Engineer: The target is the YjcQ protein from Bacillales: MKEINRKKLIYSILKEIEKGNEPKREDYGLEFEQWGELAELIRDCGFVRNLGVMYANDVVYIVSFSSAKITIQGLDYLEENSVFARTYKGLKEVRDWLK

The starting design is an 80-residue minibinder: SEEEKERKKELARKIVKALLGNAPNGDPEKLLRKTKKVENGKELREFLKEQFPLFASAIDEFEDSVLQEALNTFKEIANQ

A model of the two together, with the target as the first chain:
């Protein structure tokens, strides 16, 4: 996954969480491994708390944002990357751009 | 196709491994015993949502055919 695409996806996910919505893998058309990788990165960067993950070996395969709350670090990310605000609405509908 | 069937089986094995590693109360044997009563992938979906309520949305994103393969895997392990 290209670094720029990853940053845009993180923005969209955090924006959904900020709005009180639950981001879902199906909304982004991602494979389970790709979704798990993003979730792990979001957790490791401290952007949300209460993120649920389950590993199969070293790979996150099952992810729950159902209890996730955005942190100050996550809000800072949204502010610092507000350039992605125009693409945020489209990421949930543009599944092929990840090719 | 045979490739798609094998991919679903591999995905199912990873799902089962993840769920057993996170079994309620740290008790994978109890989880395995309870799956013996489950008859198909659709029933497994509802059973898993009951056992892992915080992961209900994630469980709903798995196809019924993948959950059927996961059930097959649970039953294989339970009979060992």
């Amino acid at each position: 996954m290209k670094e720029i695409n990853r940053k845009k996806l993180i923005y969209s996910i955090l924006k959904e969480i900020e709005k009180g919505n639950e981001p879902k893998r199906e909304d982004y058309g991602l494979e389970f491994e790709q979704w798990g990788e993003l979730a792990e990165l979001i957790r490791d960067c401290g952007f949300v708390r209460n993120l649920g993950v389950m590993y199969a070996n070293d790979v996150v395969y099952i992810v729950s944002f159902s209890s996730a709350k955005i942190t100050i670090q996550g809000l800072d990310y949204l502010e610092e990357n507000s350039v992605f605000a125009r693409t945020y609405k489209g990421l949930k509908e543009v599944r092929d751009w990840l090719k | 196709s045979e490739e798609e069937k094998e991919r679903k089986k591999e995905l199912a094995r990873k799902i089962v491994k993840a769920l057993l590693g996170n079994a309620p109360n740290g008790d994978p044997e109890k989880l395995l015993r309870k799956t013996k009563k489950v008859e198909n992938g659709k029933e497994l979906r509802e059973f898993l949502k009951e056992q892992f309520p915080l992961f209900a949305s994630a469980i709903d994103e798995f196809e019924d055919s993948v959950l059927q393969e996961a059930l097959n895997t649970f039953k294989e392990i339970a009979n060992q």

How does it sit?

Analyst: All structures and binding outcomes here are computed, with no experiment behind them. Binder F55 lies across target strand residues G52, V53, M54, I62, V63 and S64. The binder's first helix meets the same strands, while binder E61 reaches the target helix at R25 and E26. Each step alters the template, meaning the best design so far.

Engineer: Binder E61, in helix 4, touches target K24, hydrogen-bonds to the backbone of R25 and E26, and forms a salt bridge with R25. Is E61->I likely to make the binder stickier?

Analyst: No, likely far less sticky. No reliable pose emerges, perhaps because isoleucine cannot make those polar contacts.

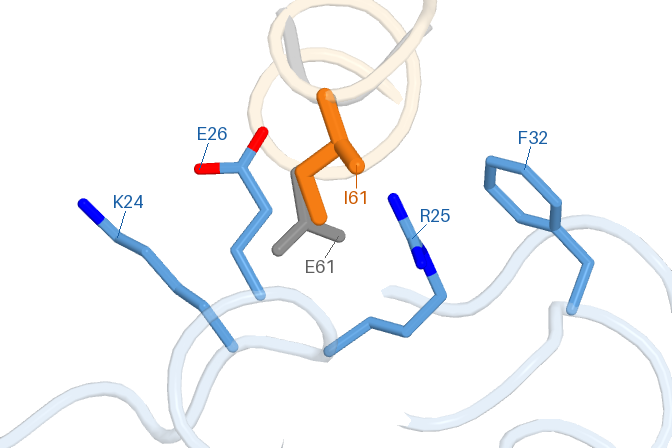
E61->I overlaid on the template pose near target K24, R25, E26 and F32, with the old side chain gray, the new orange and target residues blue. Dashes in these pictures mark polar contacts in a single prediction; the text goes by what most predictions agree on, which may be fewer bonds.

Engineer: Binder N22, in helix 1, rests against target M54. Does N22->I leave binding unchanged?

Analyst: No, predicted binding falls sharply, and the placement becomes uncertain. A beta-branched side chain may suit this helical position poorly.

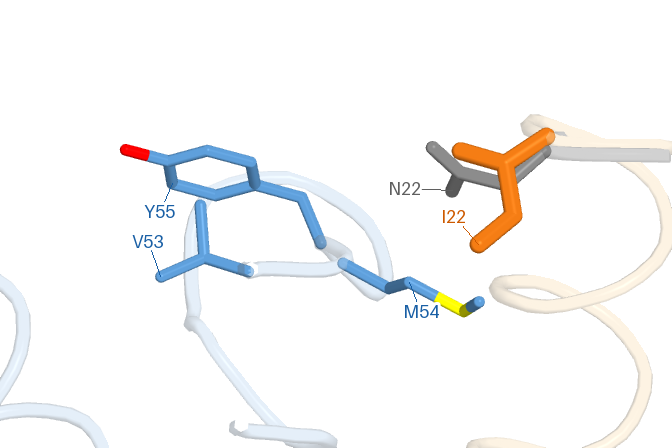
N22->I overlaid near target V53, M54 and Y55.

Engineer: Will the target be bound less tightly after N22->M, at that same M54 contact?

Analyst: Yes, far less tightly in the prediction, with no dependable pose. Methionine is unbranched, so losing asparagine's small polar group better explains both results.

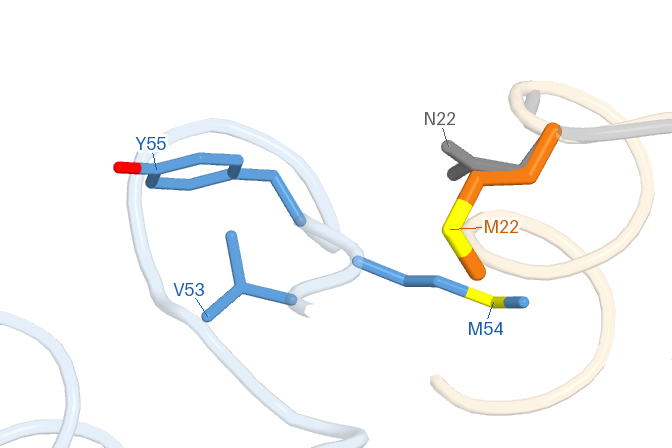
N22->M overlaid near target V53, M54 and Y55.

Engineer: Is E61->L, replacing the partner of target R25 and E26, likely to be stickier?

Analyst: No, likely much less sticky. The binder finds no clear position; leucine presumably cannot replace the hydrogen bonds either.

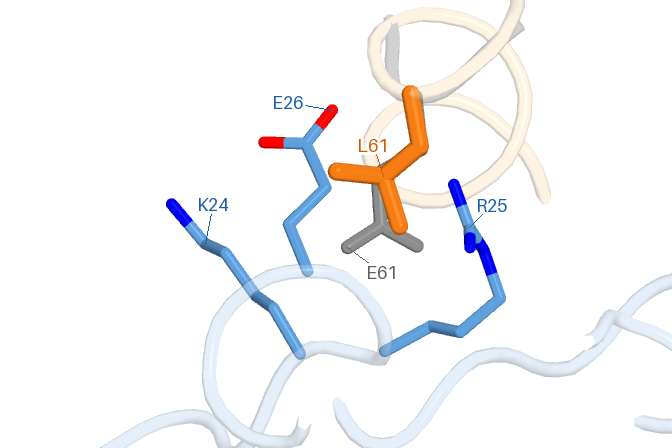
E61->L overlaid near target K24, R25 and E26.

Engineer: Binder F62, in a loop, nestles against target F32 and I62. Does F62->D leave binding unchanged?

Analyst: No, computed binding drops steeply. There is no convincing pose, plausibly because burying a charge against hydrophobic residues is costly.

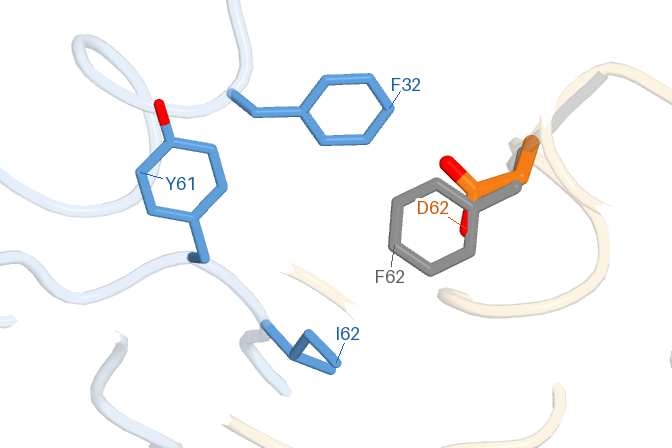
F62->D overlaid near target F32, Y61 and I62.

Engineer: Binder K17, in helix 1, hydrogen-bonds to target N57. Will K17->N loosen binding?

Analyst: No, it is predicted about equally tight, and the template stays. Binder N17 makes no lasting target contact, and the pose changes, so the old bond's value is hard to judge.

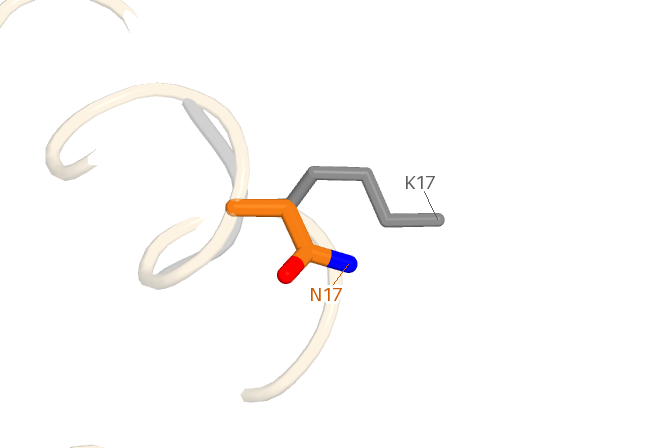
K17->N with the old binder laid onto the new pose and no target residue near enough to draw.

Engineer: Binder F55 reaches from a loop across the target strands around M54 and I62. Is F55->L likely to be stickier?

Analyst: No, likely far less sticky, without a trustworthy pose. Leucine is probably too small to cover the ring's footprint.

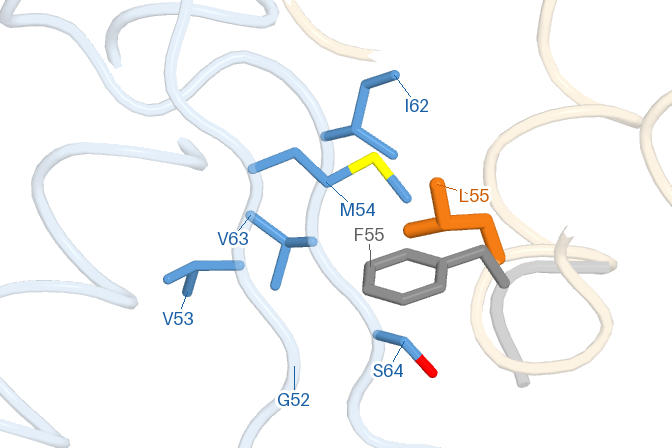
F55->L overlaid near target G52 to M54 and I62 to S64.

Engineer: Binder L11, in helix 1, touches target F32 and Y61. Does L11->Y leave binding unchanged?

Analyst: Yes, roughly unchanged as modelled, so L11 stays. Tyrosine trades that packing for a hydrogen bond to target E31, apparently an even exchange.

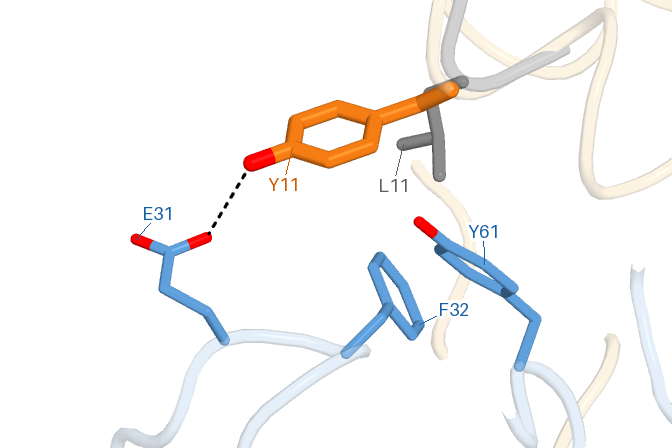
L11->Y near target E31, F32 and Y61.

Engineer: Will the hold weaken after E61->Y, where glutamate meets target K24, R25 and E26?

Analyst: Yes, it is expected to weaken greatly. No pose is well supported; the bulky ring probably cannot reproduce glutamate's bonds to the backbone.

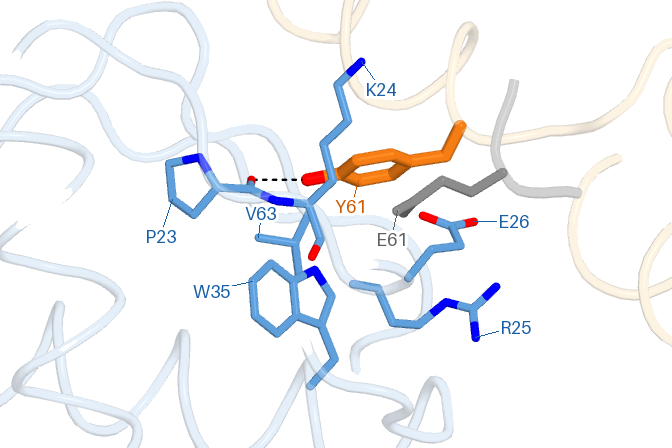
E61->Y near target K24, R25, E26 and W35.

Engineer: Binder L54, in a loop, makes backbone hydrogen bonds to target S64 and S66. Is L54->I likely to be stickier?

Analyst: Yes, likely stickier, and it becomes the template. The same bonds persist, so contacts don't explain the gain.

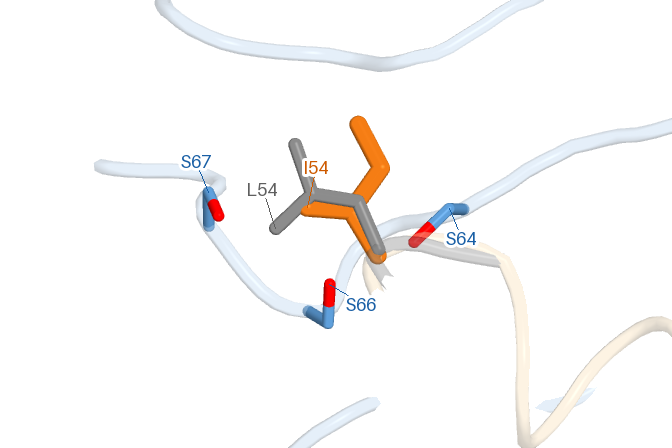
L54->I near target S64, S66 and S67.

Engineer: With I54 in place, binder E61 still bonds to the backbone of target R25 and E26, without the salt bridge. Does E61->R leave binding unchanged?

Analyst: No, predicted binding goes far down, leaving the pose unresolved. Arginine cannot accept those hydrogen bonds and may repel target K24 and R25.

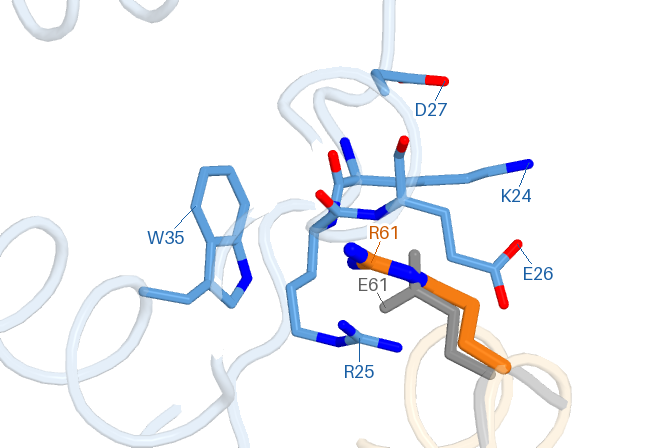
E61->R overlaid near target K24, R25, E26 and D27.

Engineer: Binder F55 still covers the target strands. Will this template bind less tightly after F55->L?

Analyst: Yes, much less tightly by prediction. Placement is again uncertain, suggesting that binder I54 cannot compensate for the missing ring.

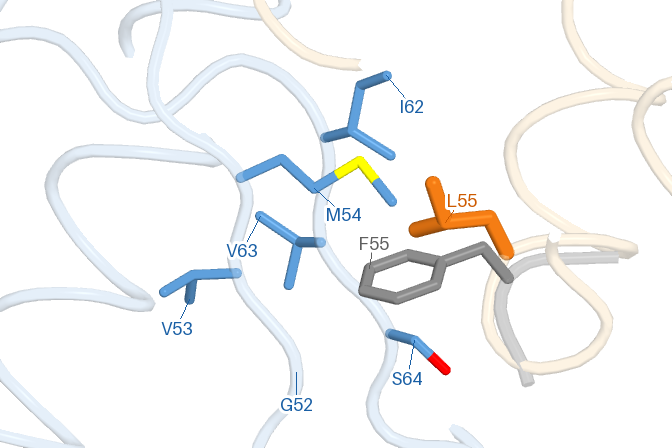
F55->L overlaid near target G52 to M54 and I62 to S64.

Engineer: Is E61->Q, putting an amide at the contact with target R25 and E26, likely to be stickier?

Analyst: No, likely far less sticky. The pose shifts and binder Q61 touches target L98 instead. Binder A18 loses target I62, and binder F55 loses target V63. Glutamate may help keep this template in position.

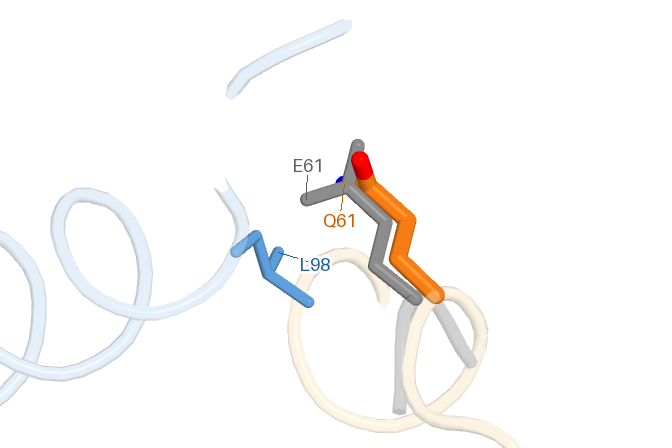
E61->Q near target L98, with the old binder laid onto the new pose.

Engineer: Binder A58, in helix 4, only grazes target I62 and V63. Does A58->P leave binding unchanged?

Analyst: No, modelled binding falls heavily, with no settled pose. Proline may distort the helix carrying binder S57 and E61.

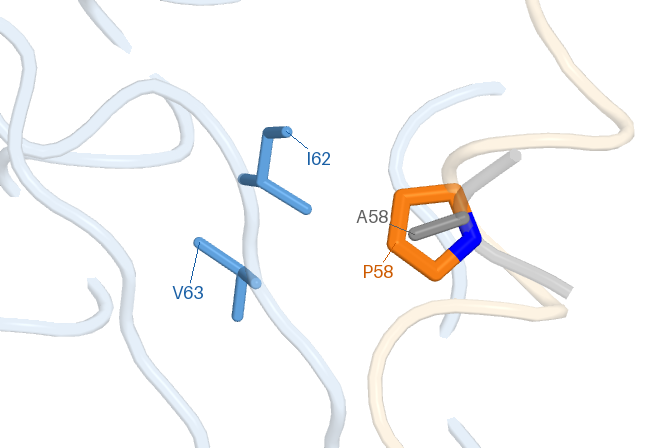
A58->P overlaid near target I62 and V63.

Engineer: Will K17->E, reversing the charge that bonds to target N57, loosen binding?

Analyst: Yes, it is predicted far looser. Binder E17 still hydrogen-bonds to target N57, but binder E61 stops packing against target E26. Since neutral asparagine is tolerated, the negative charge may be responsible.

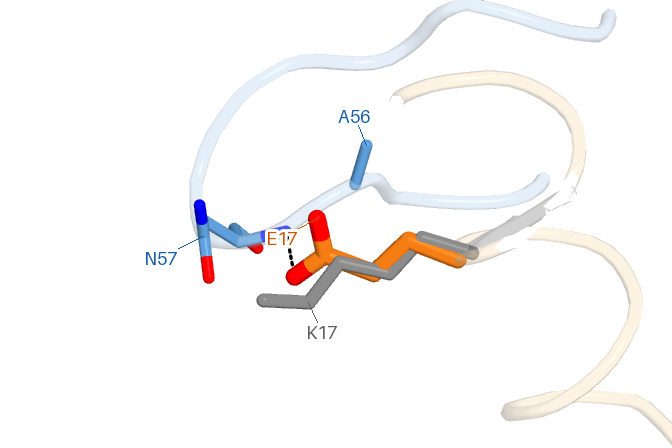
K17->E near target A56 and N57.

Engineer: Is F62->L, at the contact with target F32 and I62, likely to be stickier?

Analyst: No, likely about the same, and F62 stays. Leucine keeps target F32 but loses target I62, while binder K14 loses target A56. Given the aspartate result, hydrophobic character seems to matter more than the ring.

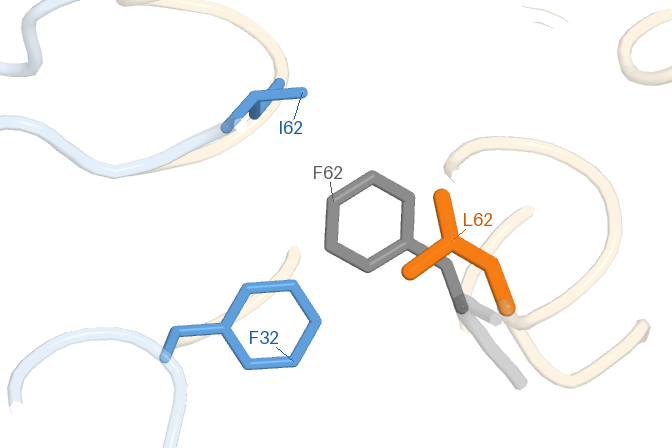
F62->L near target F32 and I62.

Engineer: Binder K14, in helix 1, lies against target A56 and Y61. Does K14->R leave binding unchanged?

Analyst: No, computed binding drops greatly. Arginine touches the same residues, so the contacts leave this unexplained.

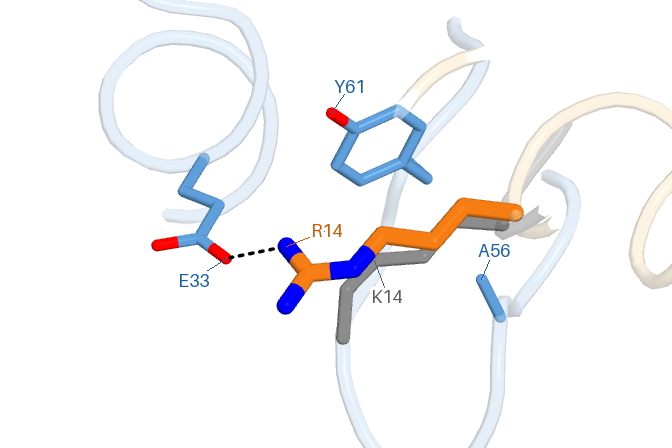
K14->R near target E33, A56 and Y61.

Engineer: Binder I54 has the backbone bonds to target S64 and S66. Will the target be bound less tightly after I54->H?

Analyst: No, more tightly in the prediction, and H54 enters the template. The bonds are unchanged. The side chain might influence the loop's shape, but the contacts reveal no cause.

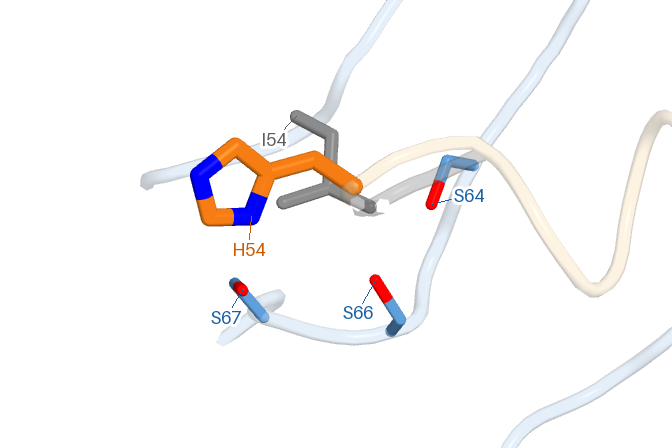
I54->H near target S64, S66 and S67.

Engineer: On the H54 template, binder E61 touches target K24 and bonds to the backbone of R25 and E26. Is E61->Q likely to be stickier here?

Analyst: No, likely about unchanged, so E61 stays. Glutamine keeps target K24 and the bond to R25, and binder R7 gains a salt bridge with target E31. Only position 54 differs from the earlier glutamine variant, so histidine may steady the pose enough to tolerate a neutral acceptor.

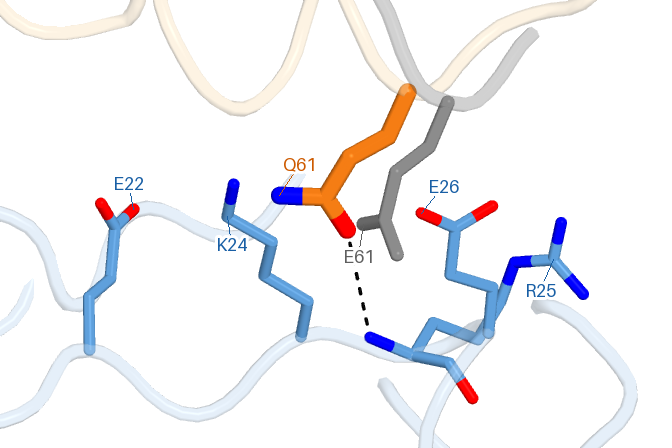
E61->Q near target E22, K24, R25 and E26.

Engineer: Which design comes out best?

Analyst: The one carrying L54->H, reached through isoleucine, as its only change. It is predicted to bind far better than the start, with a confidently modelled interface: SEEEKERKKELARKIVKALLGNAPNGDPEKLLRKTKKVENGKELREFLKEQFPHFASAIDEFEDSVLQEALNTFKEIANQ

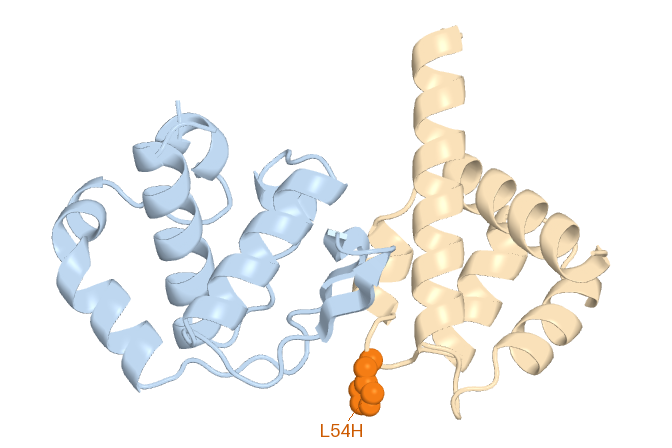
The final complex, with the target pale blue, the binder pale orange and the side chain from L54->H as orange spheres.

Engineer: What does this target want from a binder?

Analyst: The predictions favor phenylalanine at binder position 55, spanning the strands around target M54 and I62, and a hydrophobic residue at binder 62 against target F32. Binder 61 does best with a hydrogen-bond acceptor for the target backbone around R25: glutamate serves throughout, glutamine only alongside H54. At binder 54, whose backbone bonds to target S64 and S66, histidine leads isoleucine, which leads leucine.

In the binder's first helix, the predictions favor keeping K14 and N22, while tolerating tyrosine at 11 and, with a changed pose, asparagine at 17. They disfavor hydrophobic replacements at binder 22 or 61, arginine at 14 or 61, negative charge at 17 or 62, leucine at 55 and proline at 58.